Mutations in a minibinder against Escherichia coli O-methyltransferase

A phenylalanine on an accessible strand of Escherichia coli O-methyltransferase marks the site considered here. A 74-residue minibinder pairs its first strand with that strand and lays its second helix against a neighboring target helix. Structures and binding effects alike are computed predictions, not measurements.

Target: MSTGGSIPYHLRQHKAVERNLFIELLRKLNNYVNISDYVYIGFGGPFLEDFKQLHNALKINNMISLEVDANVHKRQKFNKPISCIDLGEEPLSSSEFITQSDFAAPSLIWLDYAIPSQIYEQMNDIAQLVSKLKPKDIFKITLNATPETLGRDFQERDPRRFRLKKYNLYLLKIIAQ

Starting binder: MSEEELKKLQEKSLKLLKDEKDKEIFKVLIEYAEKARKELPDDDAVHYLIPVKEDGNLVVIGPNTGFIFVPKKK

This is the structural model for those sequences.
């Protein structure tokens, strides 16, 4: 099952709104820190749209795209929209990147996870990353909360509320370490 | 969590921040969380933002959740 070769349902419907809100936030934070000095790290996807918009809006010139799907990675190389995006020579998972990187530069990271059945791998990524980040680093996480994620709970009939509760429990344990 | 409980947690978090620059950043993060709550209420995704700080982590929990300061453990 590939996360990088598929366009998850939630990214199609609400991704542009989420991205625009995040860009607006970063523009306001630019009054307090210099966002253009950050290294942006995220999942590239087939179109690298997050990268294009963040570069244009915030003048971020150091960008790293993570992609595990070899076909999507190959398309990214052919269609690379701006030269400052480091696609890497080979496909690379977020877990591999987080293990290999020292995060020395100020880091702006957005891990937009598409496959809800991989929750344990995702939480492990998040825990490892949080242990490596430094003051002023910014870590944004998007987790898939479609109705089939994380099982079902007959006591909580709103599947979104059930999913939110489960994610909050996991993340608060990680962040409070 | 109710909006009243969230507001109380945010007020406590603001008092724990000693740097005035950090207080201003926290207020910007609150505005972001409130706007995300309005504009992404039925999103099939849950959103978190963790601005890393020296004395703890600030957490913005999705469009329907709160904003929590999580101090570092020693």
């Amino acid at each position: 099952m590939s996360t990088g070769g598929s366009i998850p349902y939630h990214l199609r419907q609400h991704k542009a709104v989420e991205r625009n809100l995040f860009i607006e936030l970063l523009r306001k934070l630019n009054n307090y820190v210099n966002i253009s000095d950050y290294v942006y790290i995220g999942f590239g996807g087939p179109f690298l749209e997050d990268f294009k918009q963040l570069h244009n809006a915030l003048k971020i010139n150091n960008m790293i795209s993570l992609e595990v799907d070899a076909n999507v990675h190959k398309r990214q190389k052919f269609n690379k929209p701006i030269s400052c995006i480091d696609l890497g020579e080979e496909p690379l998972s977020s877990s591999e990147f987080i293990t290999q990187s020292d995060f020395a530069a100020p880091s702006l990271i957005w891990l937009d996870y598409a496959i809800p059945s991989q929750i344990y791998e995702q939480m492990n990524d998040i825990a490892q990353l949080v242990s490596k980040l430094k003051p002023k680093d910014i870590f944004k996480i998007t987790l898939n909360a479609t109705p089939e994620t994380l099982g079902r709970d007959f006591q909580e009939r709103d599947p979104r509320r059930f999913r939110l509760k489960k994610y909050n429990l996991y993340l608060l344990k990680i962040i409070a370490q | 969590m109710s909006e009243e409980e969230l507001k109380k947690l945010q007020e406590k978090s603001l008092k724990l921040l000693k740097d005035e620059k950090d207080k201003e950043i926290f207020k910007v993060l609150i505005e972001y969380a409130e706007k995300a709550r309005k504009e992404l209420p039925d999103d099939d995704a849950v959103h978190y933002l963790i601005p890393v700080k020296e004395d703890g982590n600030l957490v913005v929990i999705g469009p329907n959740t709160g904003f929590i300061f999580v101090p570092k453990k020693k």

Three-letter names denote target residues, and binder residues are spelled out. Each candidate is compared with the parent, the best design up to that point.

Candidate 1 changes lysine 35 to serine, leucine 49 to asparagine, isoleucine 50 to glutamate and lysine 73 to histidine. In the parent, lysine 35 forms a salt bridge with Glu24, strand residues 49 and 50 cover Lys140, Phe139 and Ile175, and lysine 73 grazes Gln177. The predicted effect is strongly negative. The binder sits differently and loses its backbone bond to Phe139, plausibly because polar side chains cannot anchor this strand.

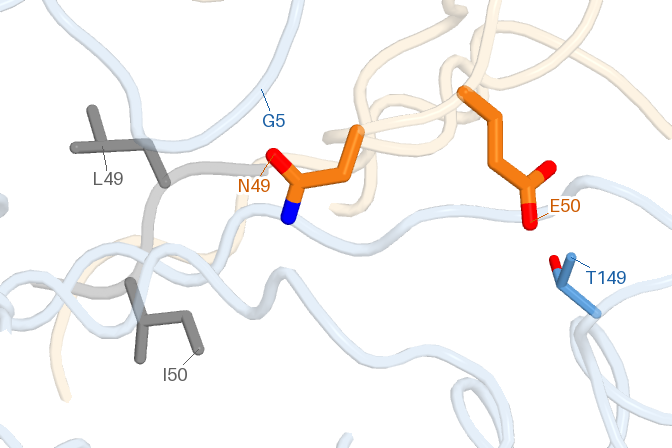
Isoleucine 50 to glutamate and leucine 49 to asparagine near Gly5 and Thr149, with the parent overlaid on the new pose, old side chains gray, new ones orange and target residues blue. The close-ups each come from a single predicted structure, whose polar contacts are dashed; some don't hold up in repeat predictions, and the text doesn't count them.

Candidate 2 alters a loop, changing leucine 40 to glutamate and aspartate 42 to serine. The leucine rests on Val17, Glu18 and Leu21, while the aspartate brushes Arg160. The pair is expected to hurt. Glutamate 40 retains only Glu18, suggesting that hydrophobic packing gives way to charge repulsion.

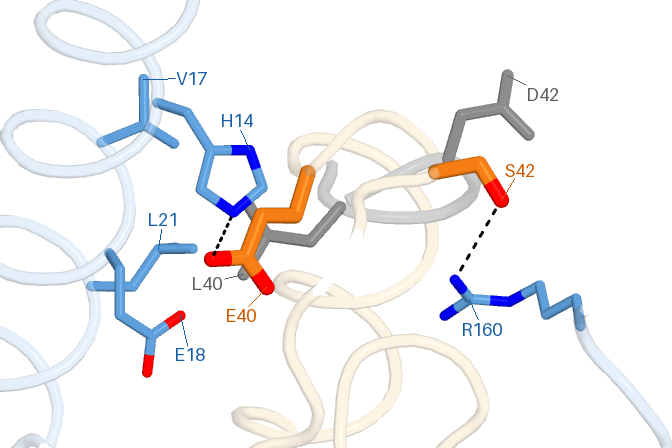
Leucine 40 to glutamate and aspartate 42 to serine, with Val17, Glu18, Leu21 and Arg160.

Candidate 3 changes valine 46 to leucine and tyrosine 48 to isoleucine in the first strand. The valine contacts Leu164 and Tyr167, and the tyrosine lies among Ile141, Leu143, Tyr167 and Leu171, hydrogen bonding to Asn168. This is expected to be a stronger binder and becomes the parent. The pose moves, bringing leucine 46 onto Ile141 and Leu171 and isoleucine 48 onto Phe22 and Lys140. Better aliphatic packing may outweigh the lost hydrogen bonds.

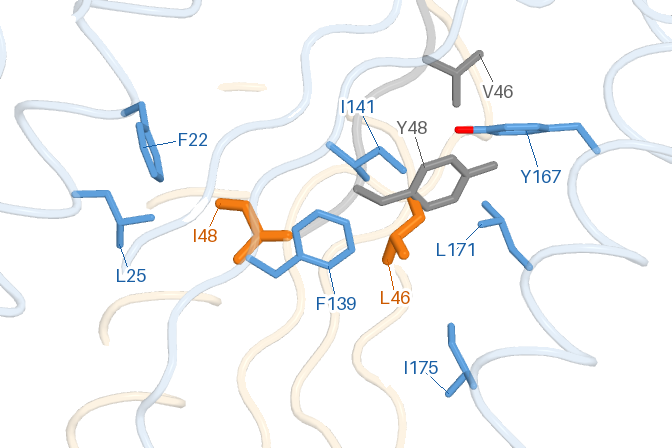
Tyrosine 48 to isoleucine and valine 46 to leucine, with Phe22, Ile141 and Leu171.

Candidate 4 combines aspartate 42 to lysine, alanine 45 to serine, lysine 53 to methionine and glycine 62 to asparagine. Only the alanine has a substantial contact, with Tyr167. The predicted effect is positive, and all four mutations are carried forward. The new residues hardly meet the target, but the binder moves again: leucine 46 pairs with the Leu143 backbone, isoleucine 48 pairs with Ile141, and proline 41 reaches Val17. The benefit may therefore be indirect.

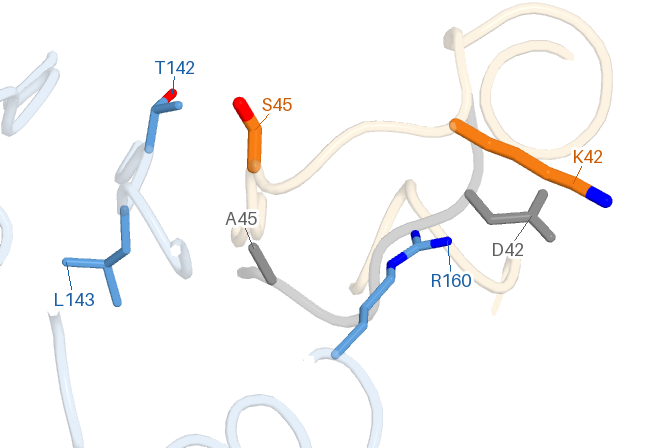
Alanine 45 to serine and aspartate 42 to lysine, overlaid near Thr142, Leu143 and Arg160.

Candidate 5 changes glutamate 24 to lysine, leucine 29 to methionine, leucine 49 to tyrosine and methionine 53 to glutamate. Helix residues 24 and 29 touch Tyr32 and Leu25, leucine 49 spans Phe22 and Lys140, and methionine 53 skims Pro135. A much weaker binder is expected. The helix residues keep their partners, but tyrosine 49 loses Phe22, so its ring may fit poorly between the target's helix and strand.

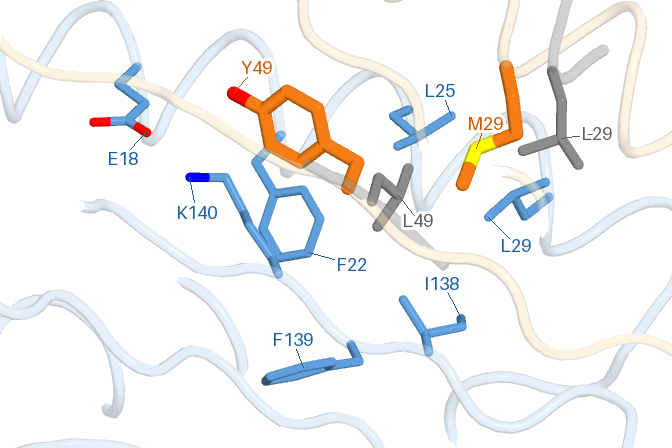
Leucine 49 to tyrosine and leucine 29 to methionine, with Phe22, Leu25 and Lys140.

Candidate 6 changes glutamate 31 to serine and glutamate 39 to leucine, helix positions that respectively graze Lys28 and lean on Leu21. The predicted effect is neutral, and the parent stays. Leucine 39 still meets Leu21, suggesting that neither charge is essential.

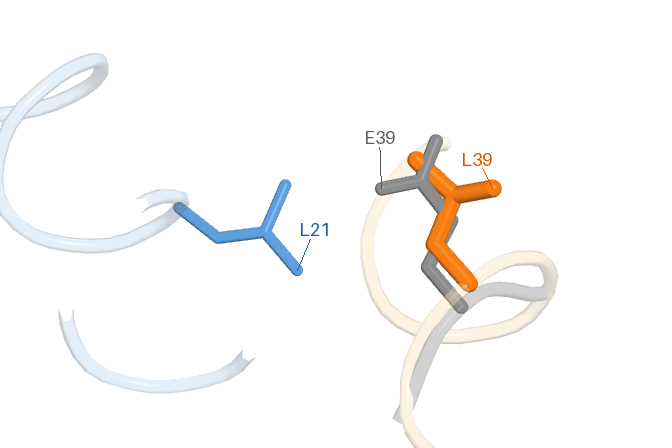
Glutamate 39 to leucine beside Leu21.

Candidate 7 pairs glutamate 39 to leucine with alanine 36 to serine, a position in faint contact with Leu21. Little change is expected, and neither is kept. Both contacts persist, so this part of the helix appears tolerant.

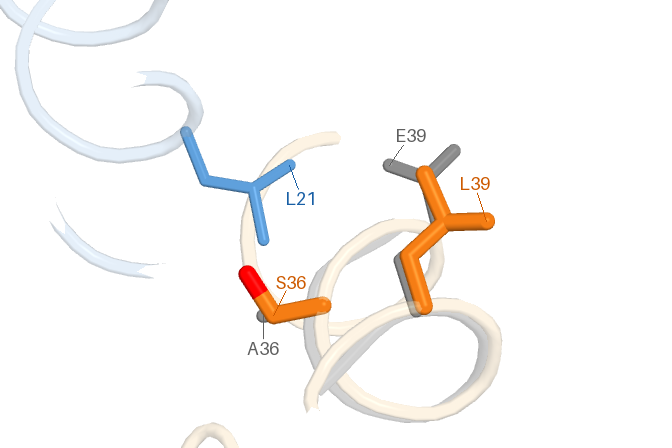
Glutamate 39 to leucine and alanine 36 to serine beside Leu21.

Candidate 8 changes tyrosine 32 to phenylalanine and histidine 47 to asparagine. The tyrosine covers Leu21 and Leu25, and the histidine hydrogen bonds to Glu18. Predicted binding is about the same, leaving the parent in place. Phenylalanine covers both leucines, suggesting that the hydroxyl is dispensable, and asparagine finds another hydrogen bond at Thr142.

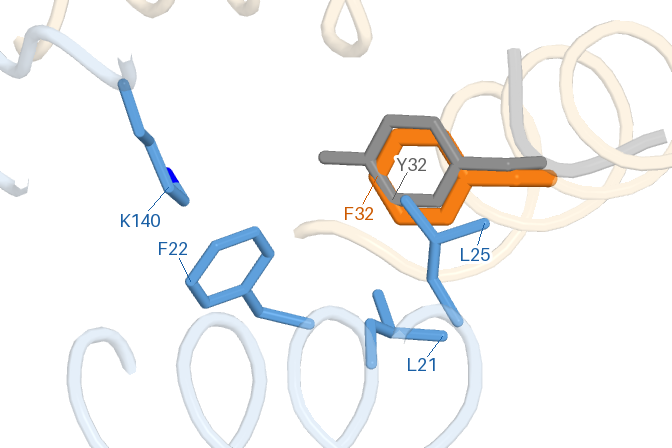
Binder tyrosine 32 to phenylalanine, with Leu21 and Leu25.

Candidate 9 combines glutamate 24 to aspartate, glutamate 54 to tyrosine, leucine 58 to glutamine and lysine 74 to serine. The glutamates contact Tyr32 and Lys136, while the others brush Val130 and Gln177. The set is expected to hurt greatly. Glutamine 58 bonds to the Val130 backbone, but tyrosine 54 leaves Lys136. Losing an acid near that lysine may contribute, although the contacts hardly explain so large an effect.

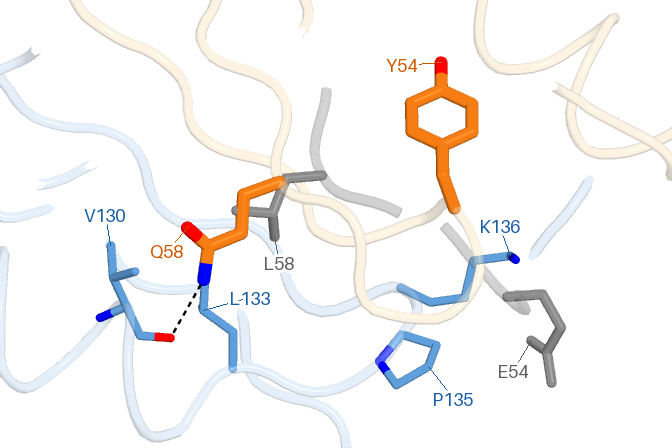
Leucine 58 to glutamine and glutamate 54 to tyrosine, with Val130 and Lys136.

Candidate 10 changes glutamate 24 to leucine, beside Tyr32, and isoleucine 50 to leucine, against Phe139 and Ile175. It is expected to bind about as well and is not adopted. Leucine 50 loses Ile175 but keeps its packing and backbone bond with Phe139, which apparently suffices.

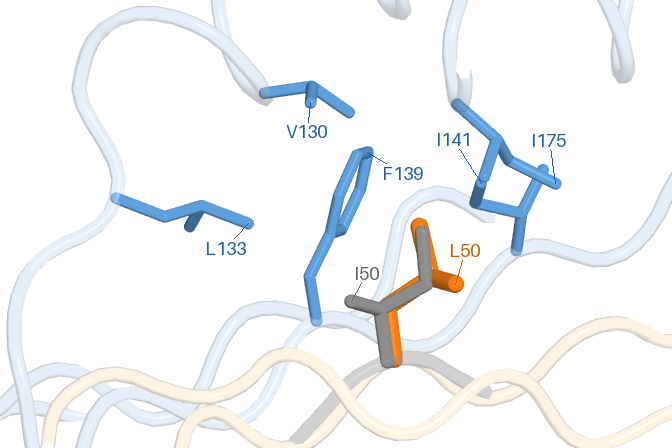
Isoleucine 50 to leucine, with Phe139 and Ile175.

Candidate 11 changes leucine 29 to methionine, lysine 35 to leucine, glutamate 39 to phenylalanine and leucine 46 to methionine. The original helix residues contact Leu25, Glu24 and Leu21, and leucine 46 sits among Leu143, Tyr167 and Leu171. The predicted effect is negative. Methionine 29 adds Leu29 and Ile138, but the Glu24 salt bridge disappears, phenylalanine 39 makes scant contact, and methionine 46 trades Leu171 for Leu164. The added hydrophobic surface seemingly fails to repay those losses.

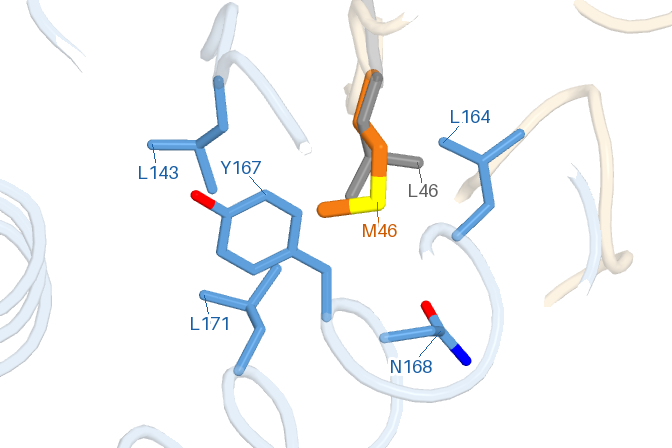
Leucine 46 to methionine, with Leu143, Leu164, Tyr167 and Leu171.

Candidate 12 changes proline 41 to aspartate and leucine 49 to arginine. The proline rests on His14 and Val17, and the leucine on Phe22 and Lys140. This is expected to be a far weaker binder. Both positions lose those partners as the pose moves. Arginine may be repelled by Lys140, and removing proline may loosen the loop.

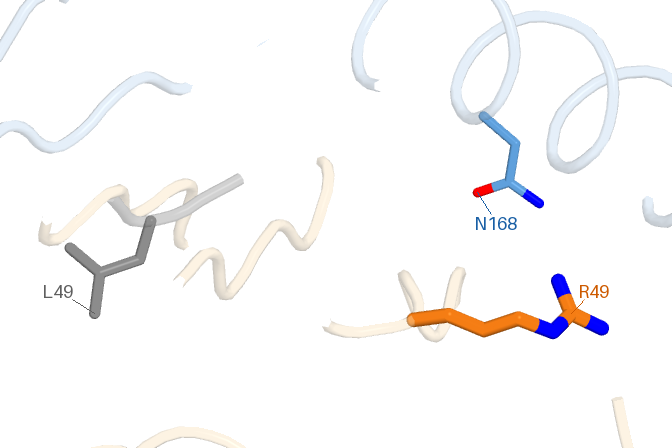
Leucine 49 to arginine, overlaid near Asn168.

Candidate 13 combines lysine 21 to glutamate, isoleucine 25 to leucine, valine 52 to alanine and lysine 74 to histidine. The first two contact Tyr32, the valine nestles against Leu133, Lys134, Pro135 and Asp137, and lysine 74 grazes Gln177. The mutations are expected to hurt. Alanine keeps the backbone bonds to Lys136 and Asp137 but loses the packing, which may outweigh new salt bridges to Lys136.

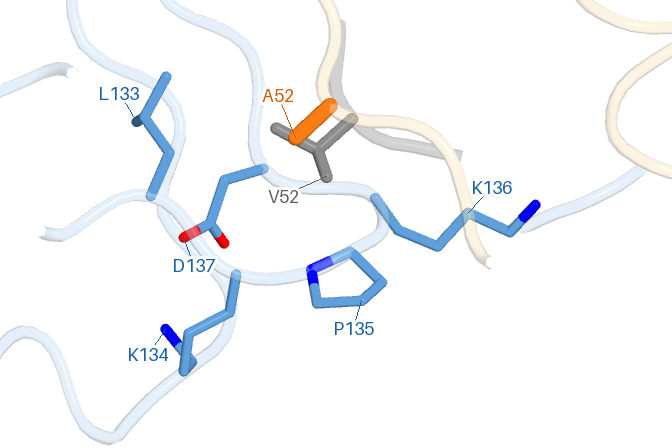
Valine 52 to alanine beside Leu133 through Asp137.

Candidate 14 changes glutamate 31 to aspartate, isoleucine 48 to leucine, glutamate 54 to lysine and leucine 58 to phenylalanine. Isoleucine 48 contacts Ile141 and Leu171, glutamate 54 meets Lys136, and the others touch only lightly. The predicted effect is negligible, so the parent remains. Leucine 48 preserves the contacts, and new packing of phenylalanine 58 on Val130 and Leu133 may offset the loss of Lys136.

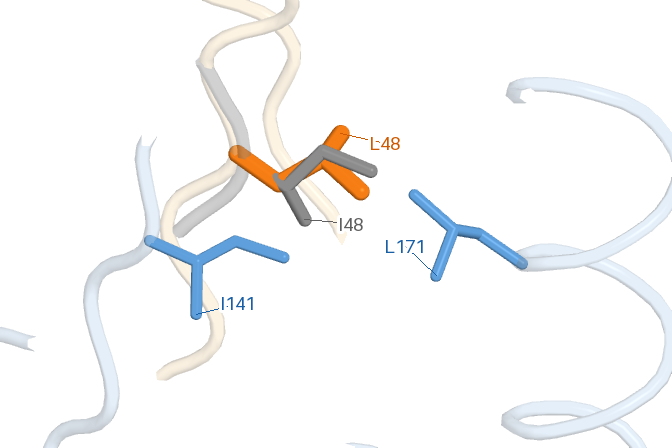
Isoleucine 48 to leucine, with Ile141 and Leu171.

Candidate 15 changes tyrosine 32 to arginine, over Leu21 and Leu25, and leucine 46 to tyrosine, against Leu143, Tyr167 and Leu171. The predicted effect is strongly negative. Arginine still meets both leucines, while tyrosine 46 loses Leu171 and gains Leu164 and a hydrogen bond to Asn168. Charge on a nonpolar patch, excess bulk on the strand, or both could be responsible.

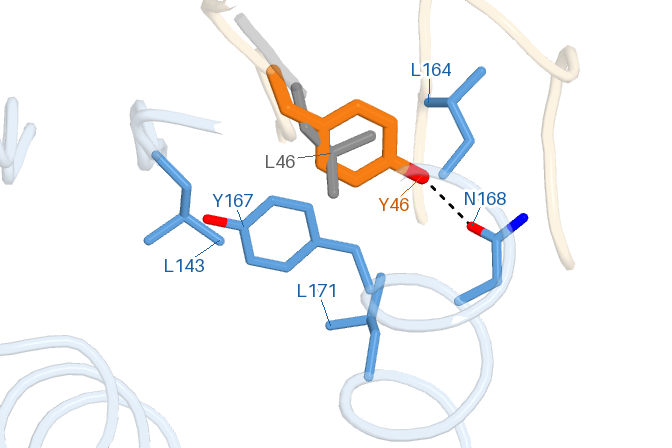
Leucine 46 to tyrosine, with Leu164, Asn168 and Leu171.

Candidate 16 changes leucine 40 to asparagine, proline 41 to glutamine, lysine 42 to glutamine and isoleucine 48 to lysine. The parent's loop runs along His14, Val17, Glu18 and Leu21, and its isoleucine contacts Ile141 and Leu171. Much weaker binding is expected. The three loop residues disengage, and lysine 48 forms a salt bridge with Glu18 in an altered pose, probably a poor exchange for hydrophobic anchoring.

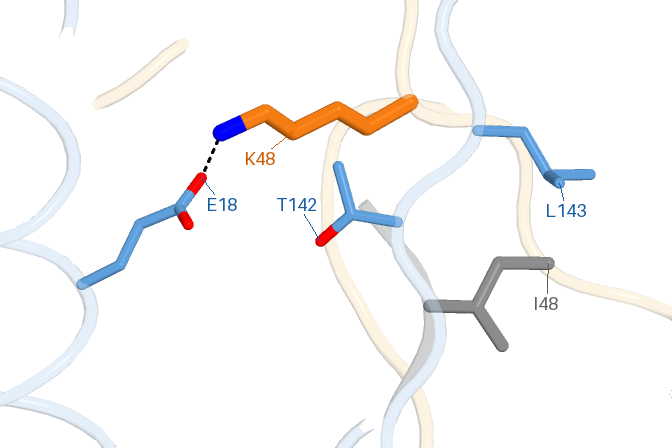
Isoleucine 48 to lysine, overlaid near Glu18, Thr142 and Leu143.

The best design is candidate 4, which includes the mutations of candidate 3 and is expected to be a far stronger binder than the start. Its interface is predicted with confidence.

Final binder: MSEEELKKLQEKSLKLLKDEKDKEIFKVLIEYAEKARKELPKDDSLHILIPVMEDGNLVVINPNTGFIFVPKKK

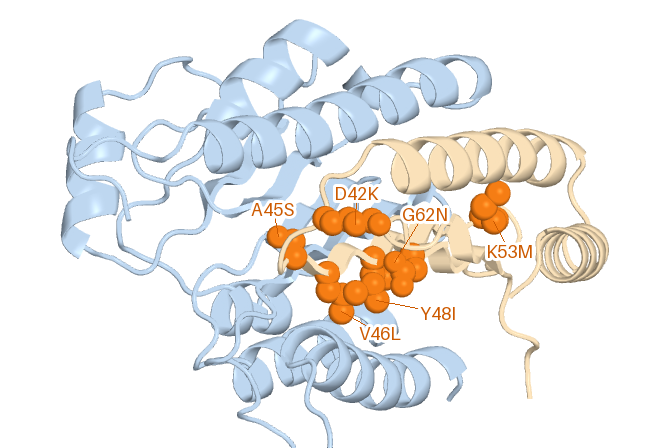
The final complex, with the target pale blue, the binder pale orange and side chains differing from the start as orange spheres.

The predictions favor a binder strand whose backbone pairs with Leu143, Ile141, Phe139 and Asp137 and whose side chains are aliphatic: leucine at 46 and 49, isoleucine or leucine at 48 and 50, and valine at 52. Against the target helix, they favor an aromatic ring at binder position 32, lysine 35 opposite Glu24, and nonpolar loop residues at 40 and 41. Binder positions 31, 36, 39 and 47 tolerate some variation. Because mutations come in groups, these individual preferences remain inferences. The predictions disfavor charged or polar replacements at the hydrophobic anchors, tyrosine at 46 or 49, and a smaller side chain at 52, even when new salt bridges or hydrogen bonds accompany them.